Shaping a Minibinder for a Dyadobacter Response Regulator

The target was a response regulator from Dyadobacter, possibly a single domain of the full protein.

Target sequence: MNEFLMRQVEIYLADDDEDDRLFLREAITSIIPGITIIEAMDGQDLVDLISRKNESRNLTLILVDMNMPRLNGLEAISIIKSKPELKNIPALMVSTSQDASLKKQAYQLGISTFITKPTTMDGYEDIARGIKICFVDQFIAGQDSSF

Starting binder, a 72-residue helical miniprotein: SIREALRLLRRARRRFIRHRGASSSVFFFFFEMVEGRLEALADDDDEDDEDEEEGEALLARFYYLYRRYLRQ

Computed backbone of the complex, before any changes:
């Protein structure tokens, strides 16, 4: 395990539901140990936290819930993608619904993937495995980790 | 073309489900990531050479990951 490179991987995890945020955090830390998770309690909190980021050497990912107070997931992503220094950060949207119109809007805003929120811990672990294979493992191997 | 990339992706998905079943959500993660992006590109009325290059790169990335991590 390359501990130095794992310390350069960070995930911004935005969800106002404490239980869902906990389940995601537990799954991610179990499947991808040693990475940094930065938690945001709503869309405005996410925008504020990620706008203070000034390092470009890390692999940064955004995992954002659709329904949040102040700014919802689409609104938060719209703001982030409007900023040249942030627009290339992969964003993965999580939602309890499969509303086709909202999903299409999210992809048009530039998200990397749209995930239906699971109802089991195994489902959360499968999300973490997808993140590991598609982004983290590629970054560690020196491969293209952008989507 | 972007439409051709979507056709090939969807064929790979049907083949995967036929052989492995629909129980592996890691494979669904891969399919959703690429399909969603290709569909957004296909709906863009201002398609150009850069859009086609992005679509080809997405499909190539899918087959690379599929062969290394998902077929086994």
């Amino acid at each position: 395990m390359n501990e130095f490179l794992m310390r350069q991987v960070e995930i911004y995890l935005a969800d106002d539901d404490e239980d869902d945020r906990l389940f995601l955090r537990e799954a991610i830390t179990s499947i991808i140990p040693g990475i940094t998770i930065i938690e945001a309690m709503d869309g405005q909190d996410l925008v504020d936290l990620i706008s203070r980021k000034n390092e470009s050497r890390n692999l940064t990912l955004i995992l954002v819930d659709m329904n949040m107070p102040r700014l919802n997931g689409l609104e938060a992503i719209s703001i982030i993608k409007s900023k040249p220094e942030l627009k290339n950060i992969p964003a993965l949207m999580v939602s309890t619904s499969q509303d086709a119109s909202l999903k299409k809007q999210a992809y048009q805003l530039g998200i990397s993937t749209f995930i239906t929120k699971p109802t089991t811990m195994d489902g959360y672990e499968d999300i973490a495995r997808g993140i590991k294979i598609c982004f983290v493992d590629q970054f560690i191997a020196g491969q293209d980790s952008s989507f | 073309s972007i439409r051709e990339a979507l056709r090939l992706l969807r064929r790979a998905r049907r083949r995967f489900i036929r052989h492995r079943g629909a129980s592996s959500s890691v494979f669904f993660f891969f399919f959703e990531m690429v399909e969603g992006r290709l569909e957004a590109l296909a709906d863009d009325d201002d398609e150009d050479d850069e859009d086609e290059e992005e679509g080809e790169a997405l499909l190539a990335r899918f087959y690379y990951l599929y062969r290394r991590y998902l077929r086994q």

The site comprised target strand residues around T113, helical stretches around Y107 and C134, and a tail ending in F147. Below, positions above 72 belong to the target and all others to the binder. All structures and binding effects were predicted from computer models rather than measured. Each design was built on, and compared with, the best so far, called the parent sequence.

Design 1 was R37Q+D44T+L65I. Binder R37, in helix 2, lay against target Y107, loop residue D44 had no steady contact, and L65, in helix 3, touched F147. Introducing these substitutions greatly raised the predicted affinity, and all were carried forward. Q37 kept Y107 and hydrogen-bonded to the S112 backbone, I65 added Q138, and binder F30 reached F147. The amide and the branched side chain may together have seated both helices more closely.

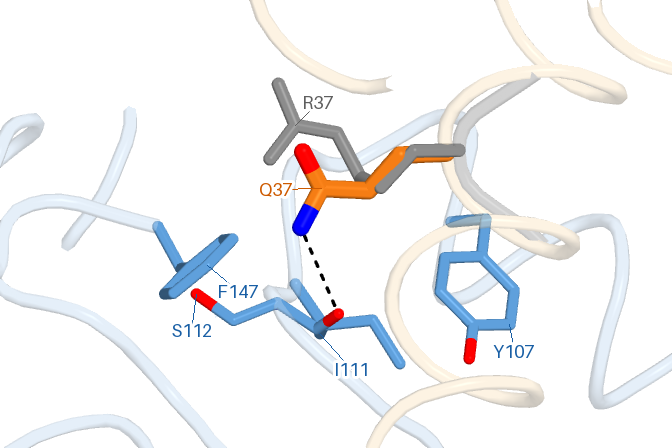
R37Q with target Y107, I111, S112 and F147; close-ups show old side chains in gray, new ones in orange and target residues in blue. These views use one predicted model apiece and draw its polar contacts as dashes; the description keeps to bonds found in a majority of the models.

Design 2, S25K+V26S, changed helix 2, where S25 hydrogen-bonded to target D126 and V26 touched R129 and I133. For this variant, the predicted affinity declined. K25 met D126 without a hydrogen bond or salt bridge, and S26 lost I133. Giving up valine's nonpolar contact was a plausible cost.

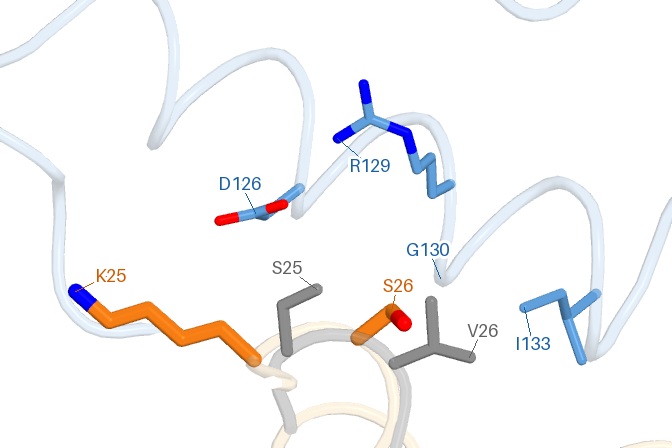
S25K+V26S with target D126, R129, G130 and I133.

Design 3 was F29R+M33L+L70K. Binder F29 sat in a largely hydrophobic pocket including target L92, I115, I131 and C134, while M33 lay against T113, C134, F135 and F147. L70 had no steady contact. The substitutions rendered the modelled binder much less sticky, and no reliable pose emerged. Placing a charge in the pocket was the likeliest cause.

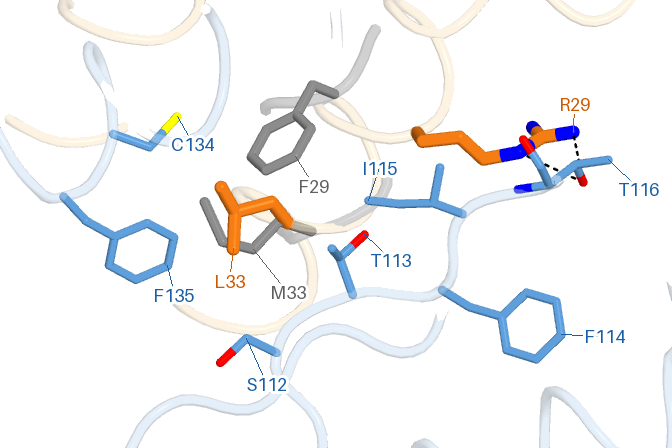
F29R+M33L with target T113, I115, C134 and F135.

Design 4, F29Y+Q37L, altered the same pocket residue and the glutamine bonded to the target's S112 backbone. Introducing the pair sharply lowered the predicted affinity and left the binding geometry uncertain. The pocket may not accommodate even an added hydroxyl, and leucine has no side-chain group for hydrogen bonding.

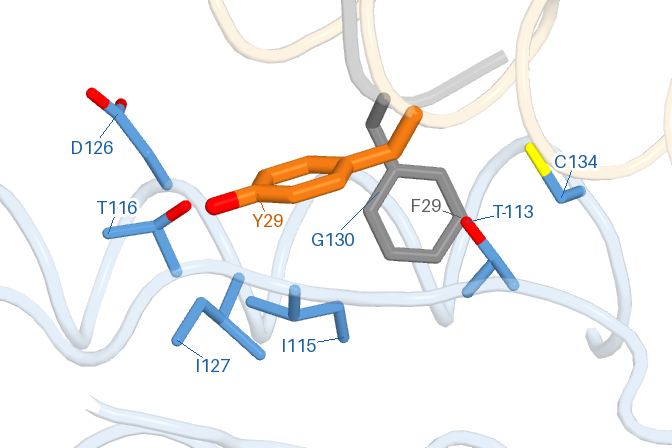
F29Y with target T113, I115, I127, G130 and C134.

Design 5 was S25G+A40N+E47D+E53A. Binder S25 bonded to target D126, and A40, in helix 2, touched Y107; E47 and E53 had no steady contacts. The computed affinity improved, and this became the parent sequence. N40 added a hydrogen bond to the Y107 backbone and F29 traded F135 for I127, while G25 only grazed D126. The new amide may have helped, and the serine's bond appeared dispensable.

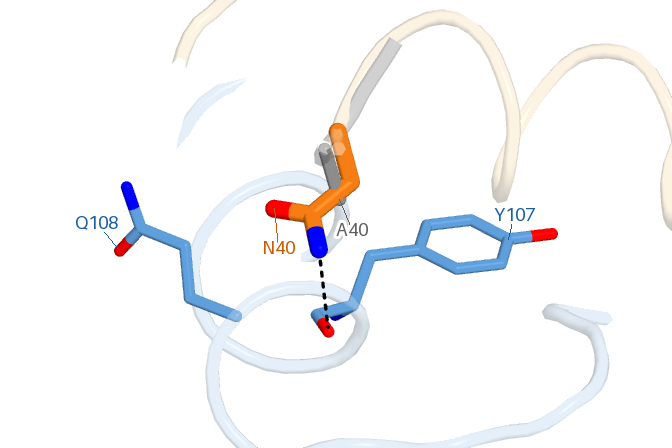
A40N with target Y107 and Q108.

Design 6 was E32W+L58F. Binder E32, in helix 2, formed a salt bridge with target K103 and hydrogen bonds with Y107; L58, in helix 3, rested on F147. The pair made the binder far less sticky in the model, which could not place it with confidence. Tryptophan could not supply the charge pairing, and either larger ring might have crowded the interface.

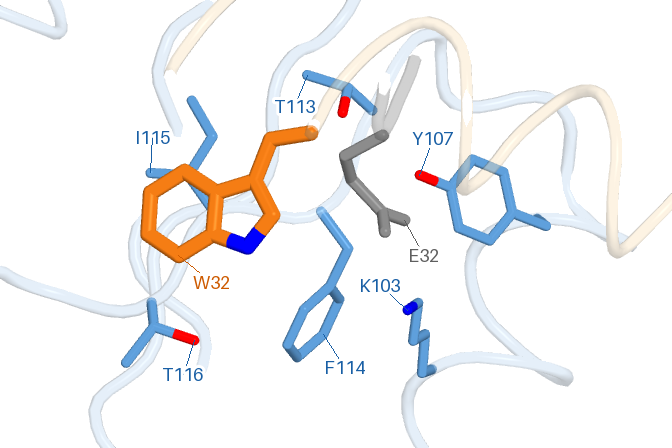
E32W with target K103, Y107, T113 and F114.

Design 7, F30Y+L58I, changed two binder residues touching target F147, with F30 also contacting C134. Introducing them markedly lowered the predicted affinity. Y30 kept both contacts, but I58 lost F147 and M33 lost S112. Packing around the target's terminal ring seemed sensitive to shape or polarity, even with conservative substitutions.

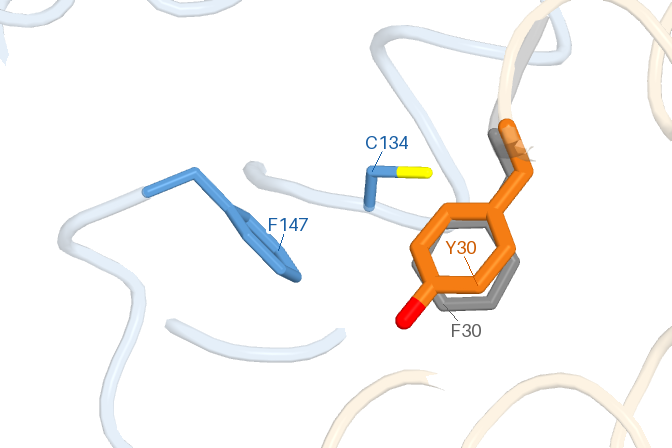
F30Y with target C134 and F147.

Design 8 was Q37I+R61H. Binder Q37 engaged Y107 and S112. R61, in helix 3, held the target's tail through a salt bridge with D144, hydrogen bonds to the D144 and S146 backbones, and packing against F147. The predicted affinity fell steeply, and no dependable pose was found. Isoleucine lacks the amide, and histidine is shorter than arginine and mostly uncharged, so both polar anchors were probably compromised.

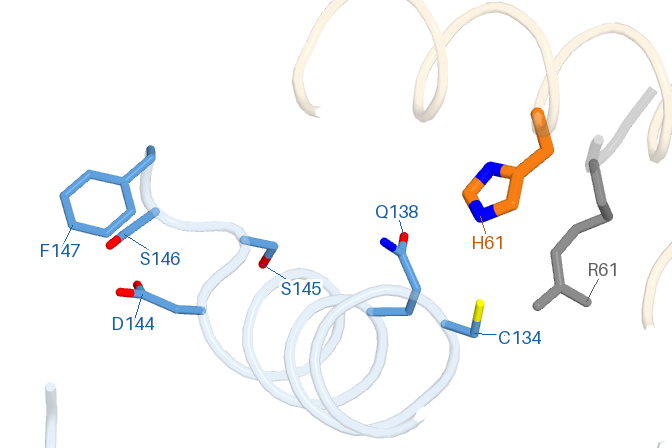
R61H with target D144, S145, S146 and F147.

Design 9 was D43E+E56L+R61E. Binder D43 only brushed target K104, E56 had no steady partner, and R61 paired with D144. The substitutions rendered the modelled binder less sticky. E43 formed a salt bridge with K104 and E61 hydrogen-bonded to S146, but the D144 bridge and the I65 contact with Q138 vanished. Reversing the charge near an aspartate may have outweighed the gains.

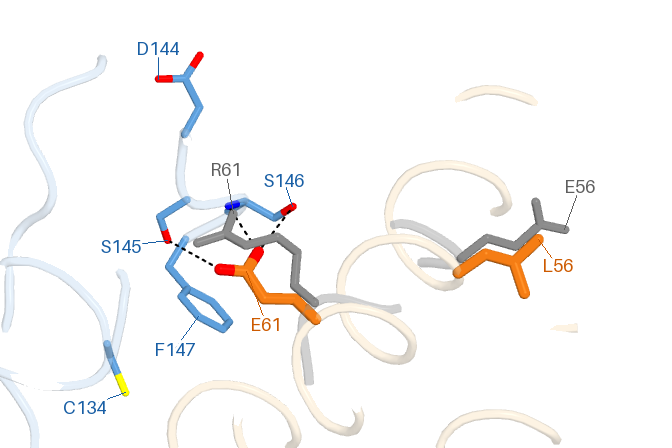
E56L+R61E with target D144, S145, S146 and F147.

Design 10, V34A+R61Q+Y64A, replaced the tail-binding arginine along with V34, which grazed target F147, and Y64, which grazed Q138 and Q143. Introducing them lowered the predicted affinity. Q61 hydrogen-bonded along S145 to F147 but left D144, A64 had no steady contact, and F30 lost F147. Neutral hydrogen bonds apparently did not make up for the lost charge pair and packing.

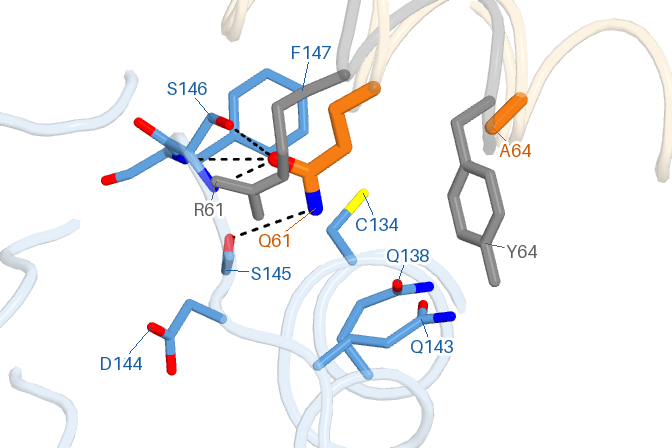
R61Q+Y64A with target Q138, Q143, D144, S146 and F147.

Design 11 was M33L+I65N. Binder M33 spanned from target S112 and T113 to F147, and I65 touched Q138 and F147. For this variant, the computed affinity dropped substantially. N65 hydrogen-bonded to Q138, but L33, N65 and F30 all lacked contact with F147, and R61 lost its salt bridge. The shorter leucine and polar asparagine probably loosened the hydrophobic cluster holding the tail.

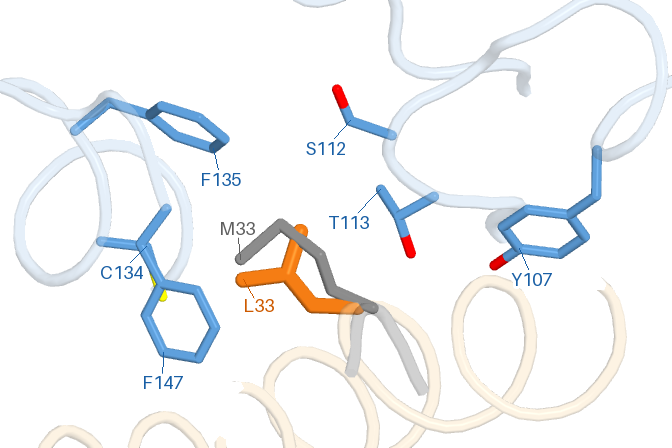
M33L with target S112, T113, C134, F135 and F147.

Design 12, Q37S+N40V, replaced the binder amides bonded to the backbones of target S112 and Y107. In the model, the pair made the binder much less sticky. S37 scarcely reached the target, while V40 touched Y107 and Q108 without a hydrogen bond. Serine was presumably too short, and valine's packing a poor exchange for the amide.

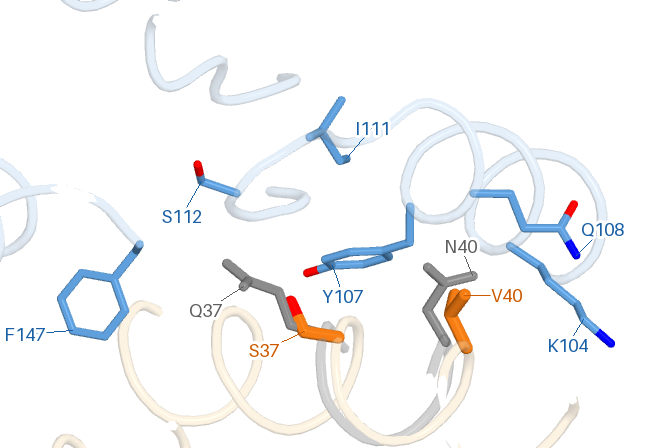
Q37S+N40V with target Y107, Q108, I111 and S112.

Design 13 was H19K+R61Q+Y64A+Y69F. Binder H19, in helix 1, had no steady contact. In helix 3, R61 held the target's tail, Y64 brushed Q138 and Q143, and Y69 lay against I133. Introducing these substitutions greatly lowered the predicted affinity. Q61 kept only F147, and F69 hardly met I133. The hydrogen bonds Q61 made in design 10 were absent, suggesting that glutamine held the tail unreliably.

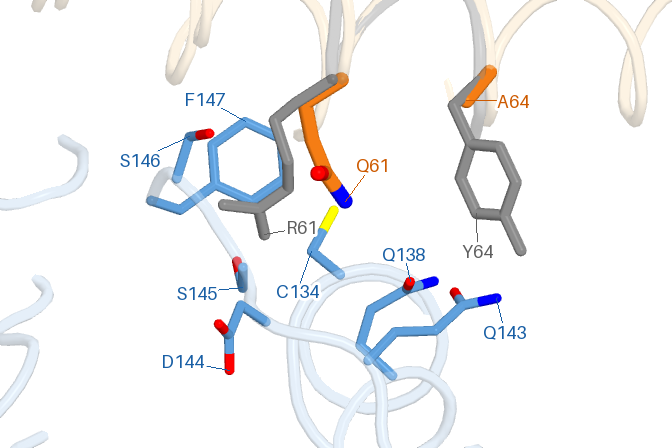
R61Q+Y64A with target Q138, Q143, D144 and F147.

Design 14, R61E+Y64A, changed only the arginine paired with target D144 and the tyrosine near Q138 and Q143. The predicted affinity declined sharply. E61 again bonded to S146 instead of D144, and I65 lost Q138. The drop exceeded that of design 9, perhaps because Y64 was gone or the K104 salt bridge was absent.

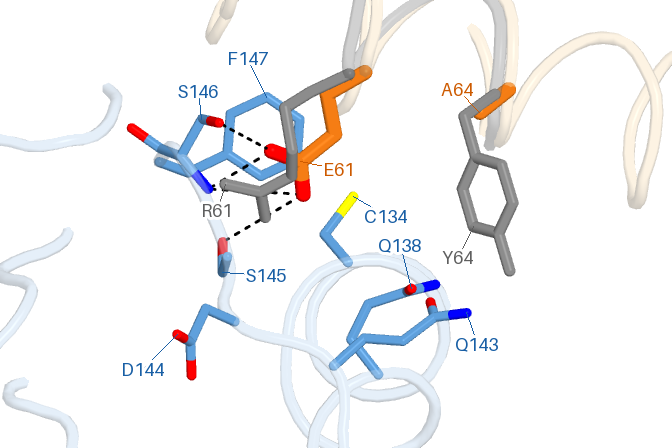
R61E+Y64A with target Q138, Q143, D144, S146 and F147.

Design 15, L8S+F28D, replaced hydrophobic residues in binder helices 1 and 2, neither in steady contact with the target. The pair rendered the modelled binder stickier and entered the parent sequence. Neither new residue engaged the target, so the contacts did not explain the gain. An effect on the binder's own fold or surface was possible.

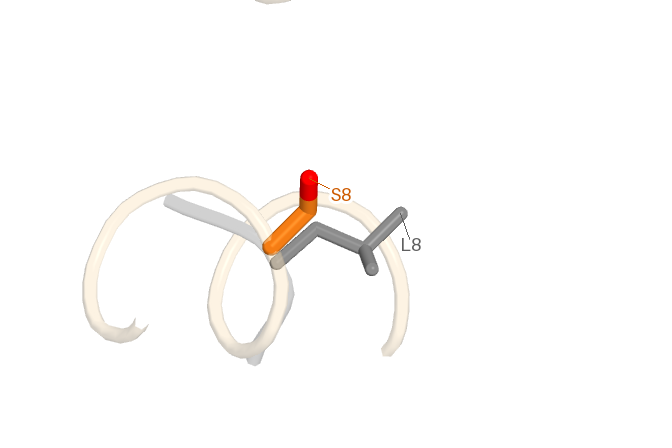
L8S, with no target residue close enough to be drawn.

Design 16 was A22L+E56L, at a loop position and a helix 3 position without steady target contacts. Introducing the leucines lowered the predicted affinity. Neither engaged the target, although binder F29 gained F135 and Y64 lost Q143. These small shifts offered no clear explanation.

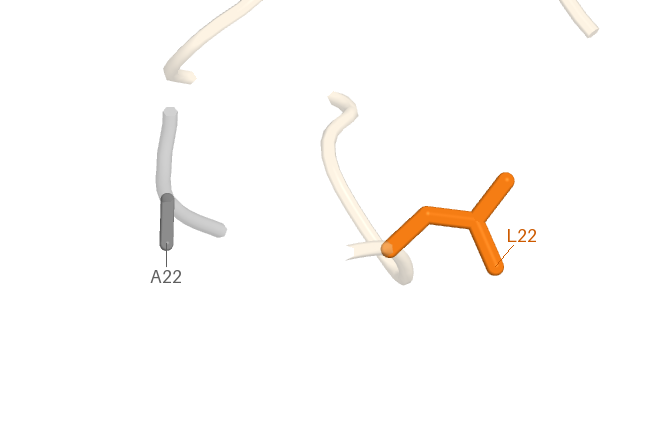
A22L, with the old binder laid onto the new pose and no target residue close enough to be drawn.

Design 17 was R61Q+Y69L, replacing the binder's partners for target D144 and I133. For this variant, the predicted affinity declined. Q61 touched S146 and F147 without hydrogen bonds, L69 barely reached I133, and contacts with Q138 and Q143 were lost. As with the other replacements of R61, a weakened hold on the tail was a likely contributor.

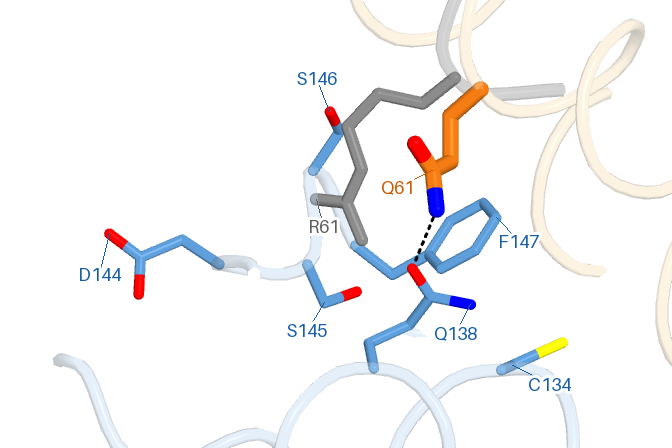
R61Q with target Q138, D144, S146 and F147.

The best overall was design 15, carrying L8S+S25G+F28D+R37Q+A40N+D44T+E47D+E53A+L65I. It had a confidently modelled interface and a far better predicted affinity than the starting binder.

Final sequence: SIREALRSLRRARRRFIRHRGASSGVFDFFFEMVEGQLENLADTDDDDDEDEAEGEALLARFYYIYRRYLRQ

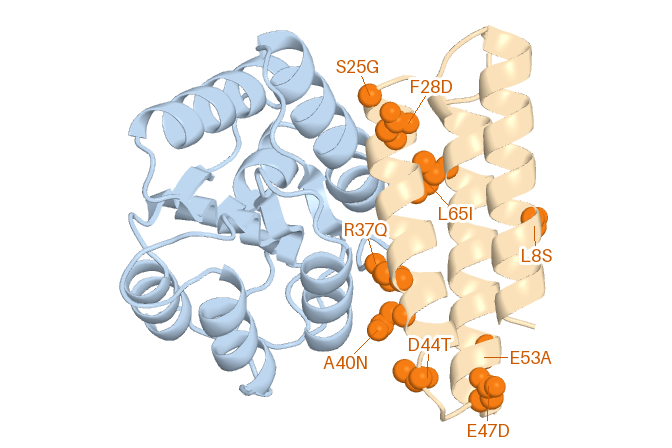
The final complex, with the target in pale blue, the binder in pale orange and side chains that differ from the start as orange spheres.

No substitution was tested alone, so individual roles remained inferences. The predictions favored a hydrophobic center on the binder, with phenylalanine at 29 in the target's pocket and methionine at 33 reaching from T113 to F147. They favored F30, L58 and I65 around target F147, with V26 and Y69 near R129 and I133. At the edges they favored specific polar partners: glutamate at 32 for K103, amides at 37 and 40 for the S112 and Y107 backbones, and arginine at 61 for D144 and the tail, with Y64 beside it. They argued against charge or a hydroxyl at 29, bulky rings at 32 and 58, shorter or more polar residues around F147, and loss of the amides or the arginine. Away from the interface, they preferred a pair of polar substitutions to a pair of added leucines.